User: An arginine on a target helix stands out here, because an aspartate in the first CDR of a nanobody is modelled as its salt-bridge partner. The target is a response regulator from unclassified Hydrogenophaga, and I want to learn what makes a nanobody suit it.
Target sequence: MTLEEKAGTSEDLTFMVVDDDQVLVHALARALRPLGKVAFSNNFDSVHLTASSAKPRVMLIDIDLPLVTGIEIARRIRSNQEMDLVYILMMTSHRSEAVLKQVAGLDVDGLLEKPIDIPALLVRVKAFLSEPRRGPPSSGN
Starting nanobody, the first parent sequence: QVQLQESGGGLVQPGGSLRLSCAASGTTLSIDIIGWYRQAPGKERELVASIFDGRIIYYAESVEGRFTISRDNVKNTLYLQMNSLKPEDTAMYYCRDSGRRSWGQGTQVTVSS

Predicted complex (target, then binder):
């Protein structure tokens, strides 16, 4: 009787963290590691391509990044329909009305205000990870 | 687990109105962002309207002034009132709860001359 691996590959990425604050990135990676494989990127202009290849289940994206905003990164990710099921949580240092309106028009799944409440984040991502993955229905009717 | 069921679509003449409903079963809708999306044949799915943080409302430019999104927390239902319908509004309409990243079957809206 042959034991089979879980569905997917042994290198499936669960989390990708996009933030230029290395202290926060390492704290998040340590907290998230028990729930799955964690990667982070400091190449912000191309991270959407890396995410499209790795297809993490959850992305944490800081809005305020050098040279490119996290808002633009999220738009680039969602322009690829294969990334439709990725759970995207934006992070911000300032929860202003302008930020809220920008986020409301994004195809993202939430906004976290810094400093990040790590216990609350873990509750939220555990709830998401416990749900079955479902793609959109076929467009043909 | 939460399951979303869209309804209220149909065939309507230009200038007509429809009210879409999205009923959740299982647990209550527990989300930062909930909204309506649409996809026309051969086009990408687009966000039509959303409610963020229970109070910040977004509308796509193409529907602003004609569509109204609302939520009834007692009935655990999201609505989309669509007025002054145009042929370009023809699409499959989906609701989505940001607590989950999954899609239902949708409800068809057809606006024909």
């Amino acid at each position: 009787m042959t034991l089979e691996e879980k569905a997917g590959t042994s290198e499936d990425l669960t989390f990708m963290v996009v933030d230029d604050d290395q202290v926060l990135v390492h704290a998040l990676a340590r907290a998230l590691r028990p729930l799955g494989k964690v990667a982070f990127s400091n190449n912000f202009d191309s991270v959407h391509l890396t995410a499209s290849s790795a297809k993490p289940r959850v992305m944490l994206i800081d809005i305020d990044l050098p040279l490119v905003t996290g808002i633009e990164i999220a738009r680039r990710i969602r322009s690829n329909q294969e990334m439709d099921l990725v759970y995207i949580l934006m992070m911000t240092s300032h929860r202003s009305e302008a930020v809220l309106k920008q986020v409301a028009g994004l195809d993202v799944d939430g906004l976290l205000e810094k400093p990040i409440d790590i216990p609350a984040l873990l509750v939220r991502v555990k709830a998401f990870l416990s749900e079955p993955r479902r793609g959109p229905p076929s467009s043909g009717n | 687990q939460v399951q979303l069921q869209e309804s209220g679509g149909g065939l309507v003449q230009p200038g007509g109105s429809l009210r879409l409903s999205c009923a959740a079963s299982g647990t209550t809708l527990s989300i930062d962002i909930i909204g309506w999306y649409r996809q026309a044949p051969g086009k990408e799915r687009e966000l039509v309207a959303s409610i963020f943080d229970g109070r910040i409302i977004y509308y796509a430019e193409s529907v602003e002034g004609r569509f109204t999104i609302s939520r009834d927390n007692v009935k655990n239902t999201l609505y989309l009132q669509m007025n002054s319908l145009k042929p370009e509004d023809t699409a499959m309409y989906y609701c989505r709860d940001s607590g989950r990243r999954s899609w239902g079957q949708g409800t068809q809206v057809t606006v024909s001359s």

Expert: The pair is the target's Arg124 and the binder's Asp32, counting straight along each chain. Every effect discussed here rests on how a structure prediction model scores the interface, so poses and outcomes alike are computed, not measured.

User: Start with p.Asp32Phe, p.Phe52Val, p.Ile56Val and p.Arg100Leu together. Asp32 pairs with Arg124; in CDR2, Phe52 covers Leu100, Val103, Ala104 and Leu111, and Ile56 covers Leu100 and Lys101; in CDR3, Arg100 pairs with Glu131. Which direction does the affinity move?

Expert: Downward, by prediction, so the parent sequence stays. Phe32 now lies against Val103, Val108, Asp109, Gly110 and Leu111. Val52 keeps Leu100 and Ala104, Val56 keeps only Leu100, and Leu100 of the binder merely grazes Arg134. The pose shifts, and framework Tyr37 loses its hydrogen bond to Asp107. Losing two salt bridges may explain the drop, but the four replacements can't be separated.

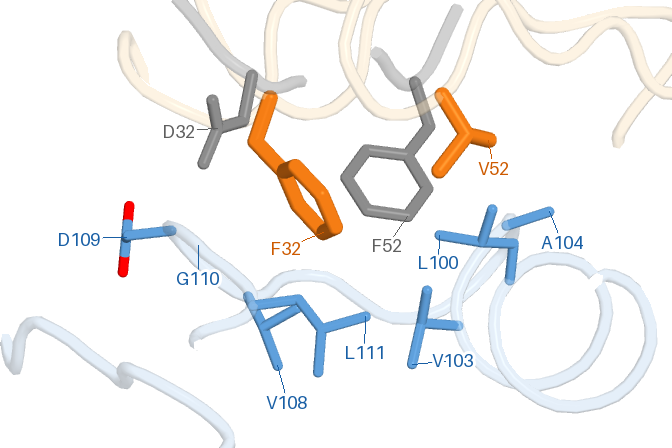
Close-up of p.Asp32Phe and p.Phe52Val near target residues Leu100, Ala104, Val108 and Leu111, with old side chains gray, new ones orange and the target's residues blue. Only one of the repeated predictions is pictured each time, with dashes for its possible hydrogen bonds; the description keeps to bonds found in a majority of the models.

User: Next, p.Tyr58Gly with p.Arg101Tyr. Tyr58, in CDR2, rests on Ala104 and Gly105. Arg101, in CDR3, pairs with Asp84, Asp107 and Asp109 and lies along Leu85 and Phe128, though Arg78 is close by. Is this variant likely to gain or lose affinity?

Expert: It is predicted to lose a lot, and the parent sequence stays. The model settles on no dependable pose, so there are no new contacts to read, and nothing shows which replacement is responsible.

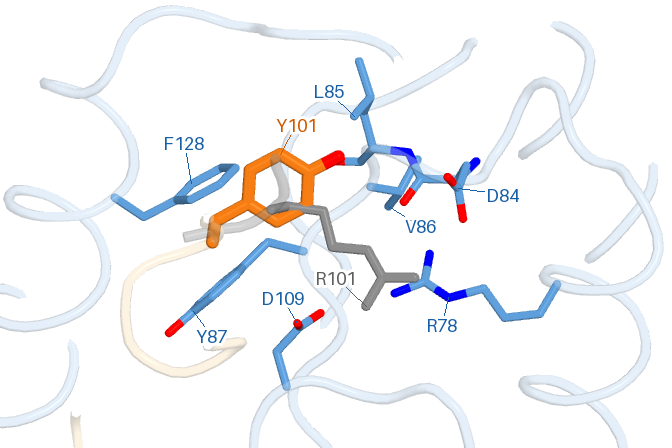
Close-up of p.Arg101Tyr laid onto the earlier design's pose, with target residues Asp84, Leu85, Asp109 and Phe128.

User: Take p.Ser50Phe alone. Ser50, in CDR2, hydrogen-bonds to the backbone of Ala104. Does the binder become less sticky toward the target?

Expert: Yes, much less sticky by prediction; the parent sequence is kept. Again no reliable pose emerges. Phenylalanine is far larger than serine and has no hydrogen-bonding group in its side chain, which probably makes it a poor fit here.

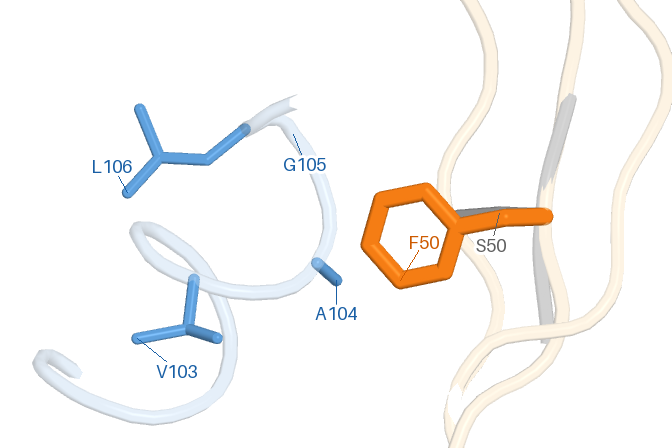
Close-up of p.Ser50Phe laid onto the earlier design's pose, with target residues Val103, Ala104, Gly105 and Leu106.

User: I've been asked to check p.Arg55His, p.Tyr58Ile, p.Ser98Thr and p.Ser102Arg as a set. Arg55 (CDR2) pairs with Glu97, Tyr58 rests on Ala104 and Gly105, Ser98 (CDR3) touches Asp109, and Ser102 (CDR3) is only marginally near Arg134. Is it a better binder than the parent sequence?

Expert: No, it is predicted to be a poorer one, and the parent sequence remains. His55 finds no steady partner, Ile58 moves to Glu97, Leu100 and Lys101, Thr98 stays on Asp109, and Arg102 sits near the like-charged Arg134. The pose shifts too. The lost charge pair and the new repulsion may both contribute, but the set doesn't isolate either.

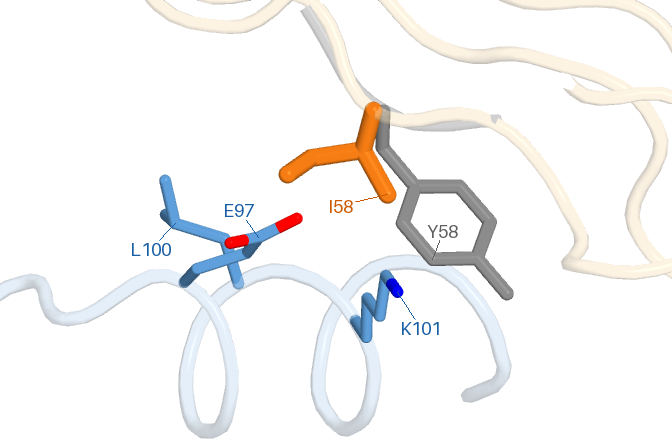
Close-up of p.Tyr58Ile, the old binder laid onto the new pose, with target residues Glu97, Leu100 and Lys101.

User: Now p.Arg96Gly. Arg96, at the start of CDR3, forms salt bridges with Asp107 and Asp109. What does the replacement do to the strength of the complex?

Expert: It is predicted to weaken it severely, so the parent sequence holds. No trustworthy pose comes back. Glycine has no side chain to offer those two acids, and that is the likely reason.

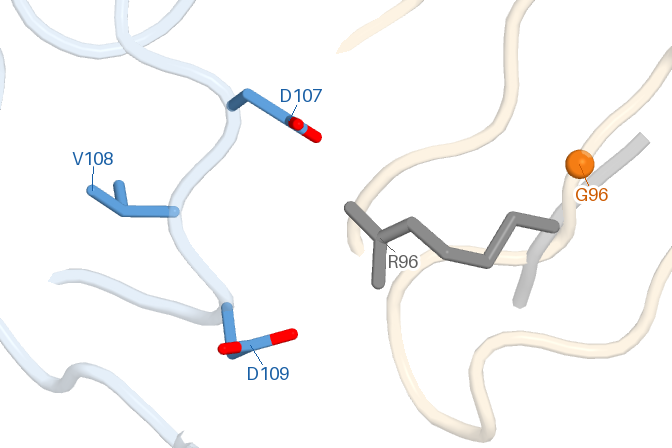
Close-up of p.Arg96Gly with target residues Asp107, Val108 and Asp109.

User: Then p.Ser50Leu, p.Ser98Gly, p.Arg100Ala and p.Ser102Tyr. Ser50 bonds to Ala104's backbone, Ser98 touches Asp109, Arg100 pairs with Glu131, and Ser102 hardly meets Arg134. Harmful or helpful?

Expert: Harmful, and by a wide margin in the prediction; the parent sequence is unchanged. The pose is too uncertain to interpret. Leu50, larger than serine and unable to hydrogen-bond through its side chain, is one plausible cause among four.

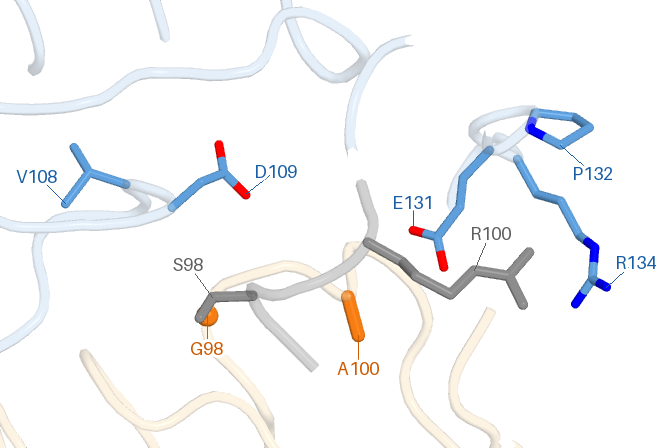
Close-up of p.Ser98Gly and p.Arg100Ala with target residues Asp109, Glu131 and Arg134.

User: Consider p.Phe52Val with p.Ser98Ile. Phe52 covers Leu100, Val103, Ala104 and Leu111, while Ser98 touches Asp109. Which way does affinity go?

Expert: Upward, by prediction, and this variant becomes the parent sequence. Val52 keeps Leu100 and Ala104, and Ile98 only skims Arg124. Elsewhere in CDR1, Thr27 hydrogen-bonds to Arg124 and Leu29 reaches Leu112 and Arg124, while Asp32 gives up its salt bridge and Ile33 leaves Val108. These mixed changes don't clearly explain the gain.

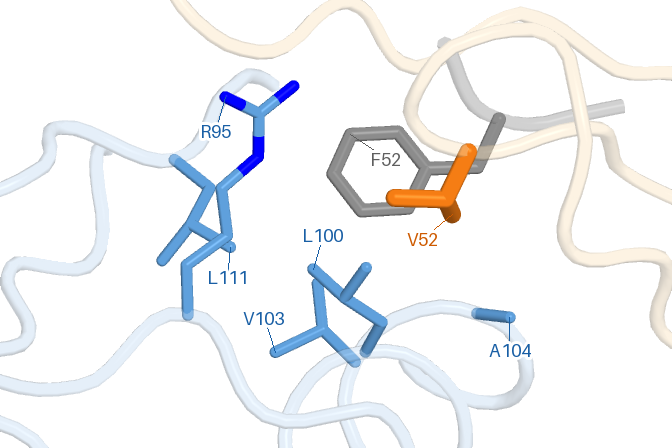
Close-up of p.Phe52Val with target residues Leu100, Val103, Ala104 and Leu111.

User: On that parent, try p.Ser30Asn, p.Val52Ile, p.Arg96Lys and p.Arg101Glu. Ser30 (CDR1) lightly meets Arg95, Leu111 and Glu113; Val52 sits on Leu100 and Ala104; Arg96 now just brushes Val108; Arg101 still pairs with Asp84, Asp107 and Asp109. Gain or loss?

Expert: A large loss is predicted, and the parent sequence stays. No pose is firm enough to read. Glu101 would bring negative charge to a cluster of aspartates, a likely problem, though three other replacements came with it.

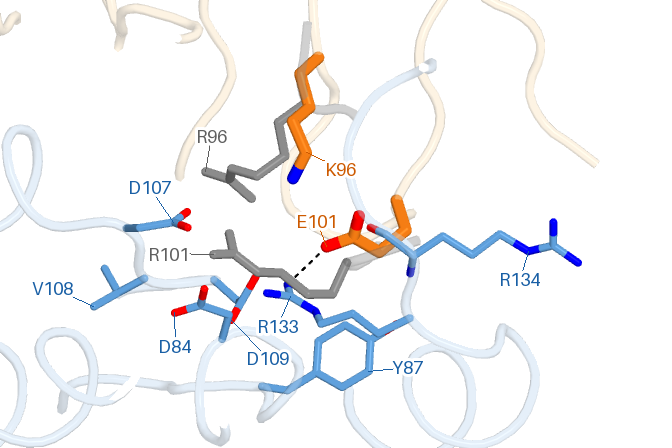
Close-up of p.Arg96Lys and p.Arg101Glu with target residues Asp84, Asp107 and Asp109.

User: Next, p.Ser50Asn, p.Ile57Pro, p.Arg100Asn and p.Arg101Tyr. Ser50 bonds to Ala104's backbone, Ile57 (CDR2) has no steady contact, Arg100 pairs with Glu131, and Arg101 holds the aspartate cluster. Is the binder more or less sticky?

Expert: Stickier, by prediction, and this becomes the parent sequence. Asn50 preserves the bond to Ala104's backbone, Pro57 and Asn100 make no steady contact, and Tyr101 lies on Arg124 and Ala127. The pose shifts: Asp32 regains its salt bridge with Arg124 and Arg45 bonds to Arg134's backbone, while Thr27 and Leu29 lose their contacts. Tyr101's aromatic ring may suit Arg124, but the gain belongs to the set.

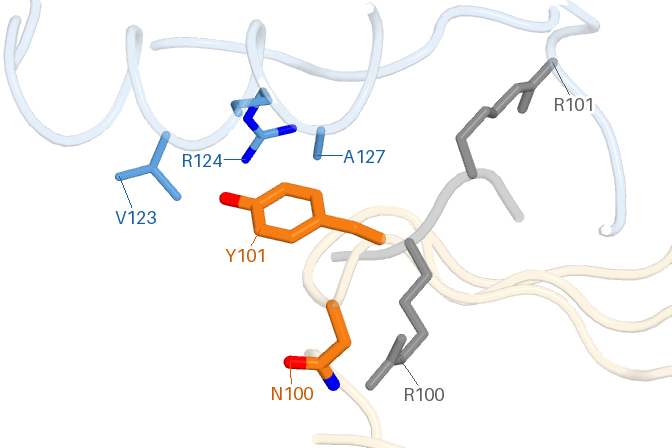
Close-up of p.Arg100Asn and p.Arg101Tyr, the old binder laid onto the new pose, with target residues Val123, Arg124 and Ala127.

User: Another to check: p.Asp53Leu. Asp53, in CDR2, pairs with Arg95 and also touches Leu100. Is this a better binder than the parent sequence?

Expert: No, a poorer one is predicted, and the parent sequence stays. Leu53 keeps Leu100 but can't pair with Arg95's charge, the likely cost. Asp32 also loses Arg124, and Ile56 loses Leu100, despite small gains such as Leu47 on Gly105.

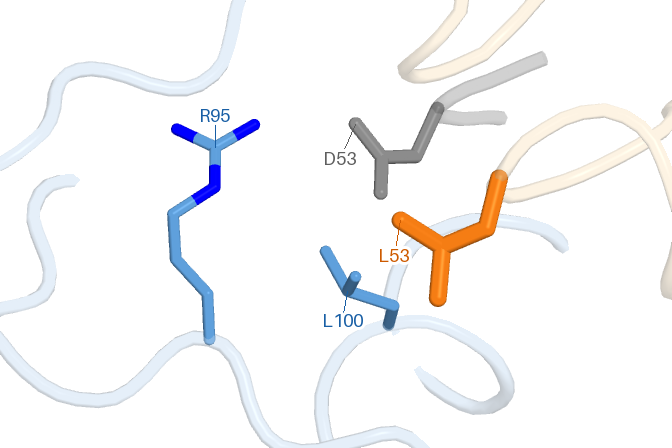
Close-up of p.Asp53Leu with target residues Arg95 and Leu100.

User: And p.Ile56Leu? Ile56 spans Glu97, Leu100 and Lys101. What happens to the strength of the complex?

Expert: It is expected to weaken, so the parent sequence is retained. Leu56 holds only Leu100. Tyr101 picks up a hydrogen bond to Arg124 and contact with Phe128, yet the variant still ranks lower. The two side chains match in size and polarity, so their different shape is the probable cause.

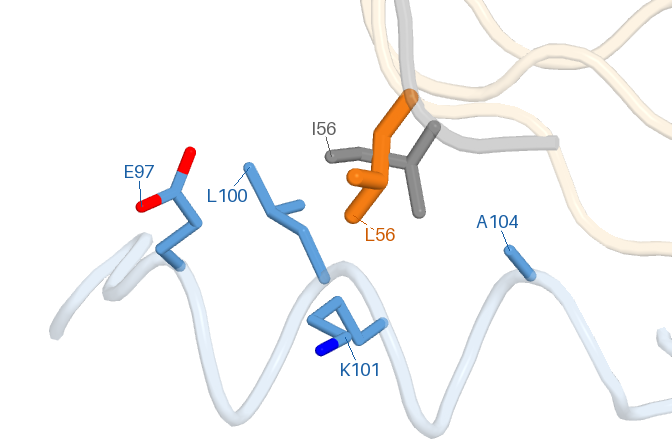
Close-up of p.Ile56Leu with target residues Glu97, Leu100 and Lys101.

User: What about p.Ile98Leu, in CDR3, where Ile98 rests on Asp109? Harmful or helpful?

Expert: Harmful, by prediction; the parent sequence stands. Leu98 touches Asp109 and Gly110, so the local contact survives. The loss more likely reflects polar contacts that vanish elsewhere: Asp32 with Arg124, Tyr37 with Asp107, and Asp53 with Arg95.

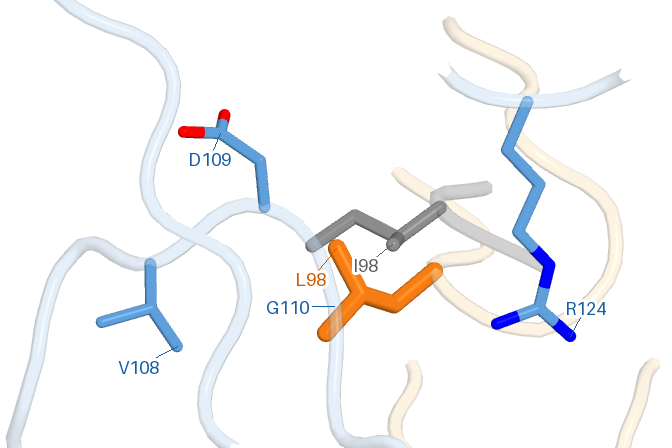
Close-up of p.Ile98Leu with target residues Asp109, Gly110 and Arg124.

User: Pair p.Ile56Glu with p.Arg96Asn. Ile56 spans Glu97, Leu100 and Lys101; Arg96 now pairs with Asp109, with Arg134 nearby. Which direction?

Expert: Sharply downward in the prediction, leaving the parent sequence in place. Glu56 faces the like-charged Glu97, and Asn96 has no steady contact. Arg45 also loses its bond to Arg134's backbone. Unfavorable charge at one position and missing charge at the other probably both matter, in unknown proportion.

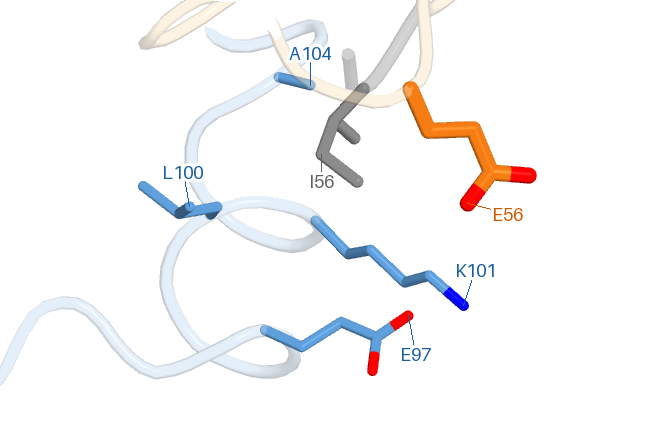
Close-up of p.Ile56Glu with target residues Glu97, Leu100 and Lys101.

User: Now p.Asn50Tyr with p.Tyr58Gly. Asn50 bonds to Ala104's backbone, and Tyr58 rests on Ala104 and Gly105. Gain or loss?

Expert: A large predicted loss; the parent sequence stays. Tyr50 lies on Lys101 and Ala104 without the old hydrogen bond, and Gly58 has no steady contact. The pose shifts, Ile33 moves to Leu100, Val103 and Ala104, and both Asp32 with Arg124 and Tyr37 with Asp107 are lost. Tyr50's bulk may force the shift, but this pair alone can't prove it.

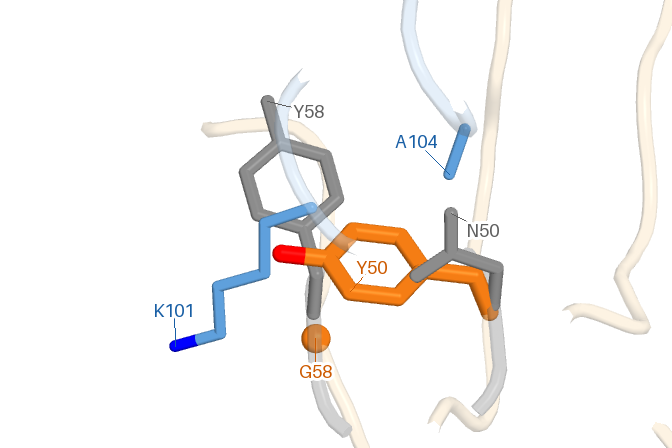
Close-up of p.Asn50Tyr and p.Tyr58Gly, the old binder laid onto the new pose, with target residues Lys101 and Ala104.

User: Back to the opening aspartate: p.Asp32Asn, with Asp32 paired to Arg124. Does the binder become less sticky?

Expert: Yes, less sticky by prediction, and the parent sequence is kept. Asn32 hydrogen-bonds to Leu111's backbone instead. Being neutral, it can't form a salt bridge with Arg124, which probably accounts for the loss.

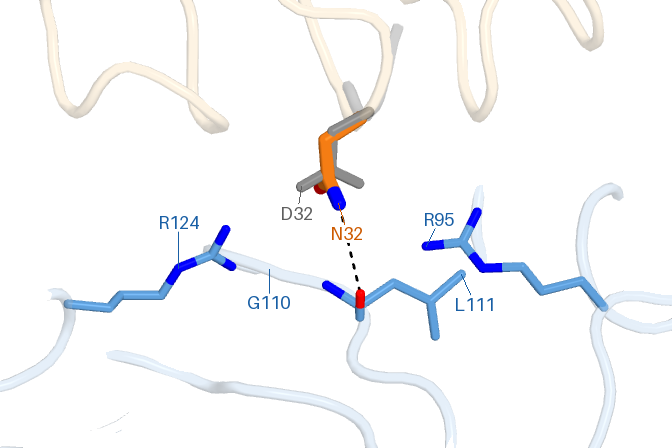
Close-up of p.Asp32Asn with target residues Leu111 and Arg124.

User: Let me check p.Tyr58Gly by itself, with Tyr58 on Ala104 and Gly105. Is it a better binder than the parent sequence?

Expert: Yes, it is predicted to be better, and it becomes the parent sequence. Gly58 has only slight contact left, Asn50 lets go of Ala104's backbone, and Ile56 leaves Glu97. In return, Leu47 reaches Gly105 and Leu106, and Ile33 reaches Gly110. Removing the bulky ring may make room for Leu47.

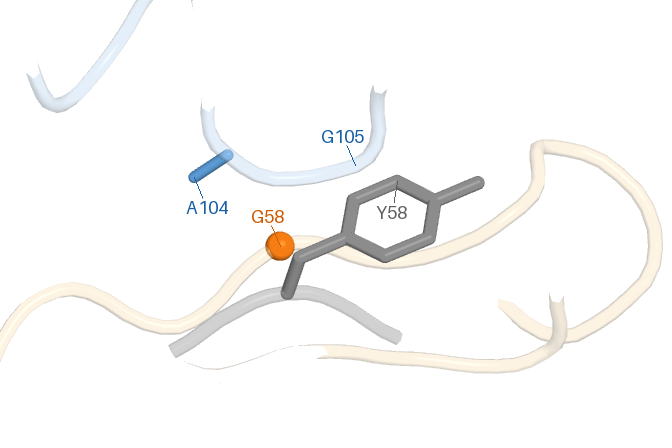
Close-up of p.Tyr58Gly with target residues Ala104 and Gly105.

User: On this parent, p.Asn50His. Asn50 now hydrogen-bonds to the backbone of Gly105 and Leu106. What does the replacement do to the complex?

Expert: It is predicted to weaken it greatly, so the parent sequence remains. His50 touches Ala104 without those bonds. The pose shifts, Asp32 swaps Arg124 for Arg95, and Tyr37 loses Asp107. Histidine's larger ring is probably a poor fit.

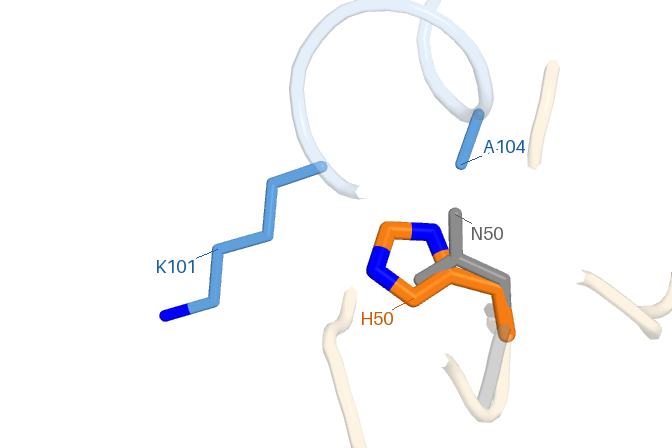
Close-up of p.Asn50His, the old binder laid onto the new pose, with target residues Lys101 and Ala104.

User: Which sequence comes out on top overall?

Expert: The one carrying p.Tyr58Gly on top of the two earlier gains, with a large predicted improvement over the start.
Best sequence: QVQLQESGGGLVQPGGSLRLSCAASGTTLSIDIIGWYRQAPGKERELVANIVDGRIPGYAESVEGRFTISRDNVKNTLYLQMNSLKPEDTAMYYCRDIGNYSWGQGTQVTVSS

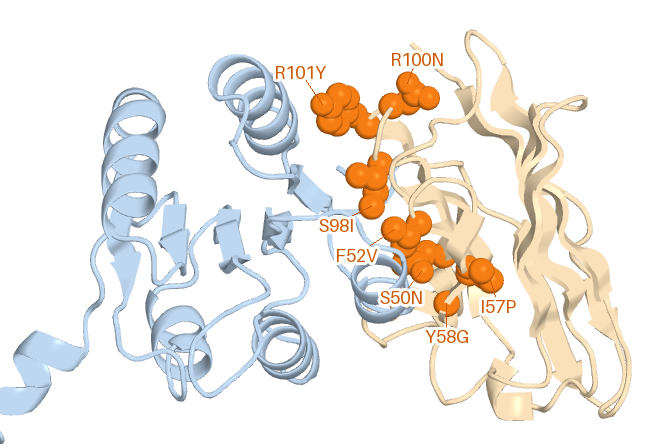
The whole final complex, with the target pale blue, the binder pale orange and the side chains that differ from the start as orange spheres.

User: So what does this target want from a binder?

Expert: The predictions favor matched charge first. Keep acids at 32 and 53 for the target's Arg124 and Arg95, and arginine at 96 for Asp109; neutral replacements there fare worse, alone or in sets. At 50, they favor a small polar side chain that can bond to the backbone around Ala104 to Leu106. Phenylalanine and histidine fail there alone, and leucine and tyrosine fail in company.

Against the helix around Leu100, isoleucine suits 56 better than leucine, and valine at 52 belongs to a favored pair. Glycine at 58 helps alone in the later background, so Tyr50 is the likelier culprit in their joint failure. Isoleucine beats leucine at 98. Tyrosine at 101 is less certain: it appears in one favored set and one failed pair, on different parents.

In the framework, Tyr37 meets Asp107, Arg45 meets Asp84, Leu47 meets Gly105 to Asp107, and Trp103 meets Gly135 and Pro136. None of these was varied, so keeping them is the cautious choice. Avoid bulk at 50, negative charge beside Glu97, and the loss of any charged partner at 32, 53 or 96.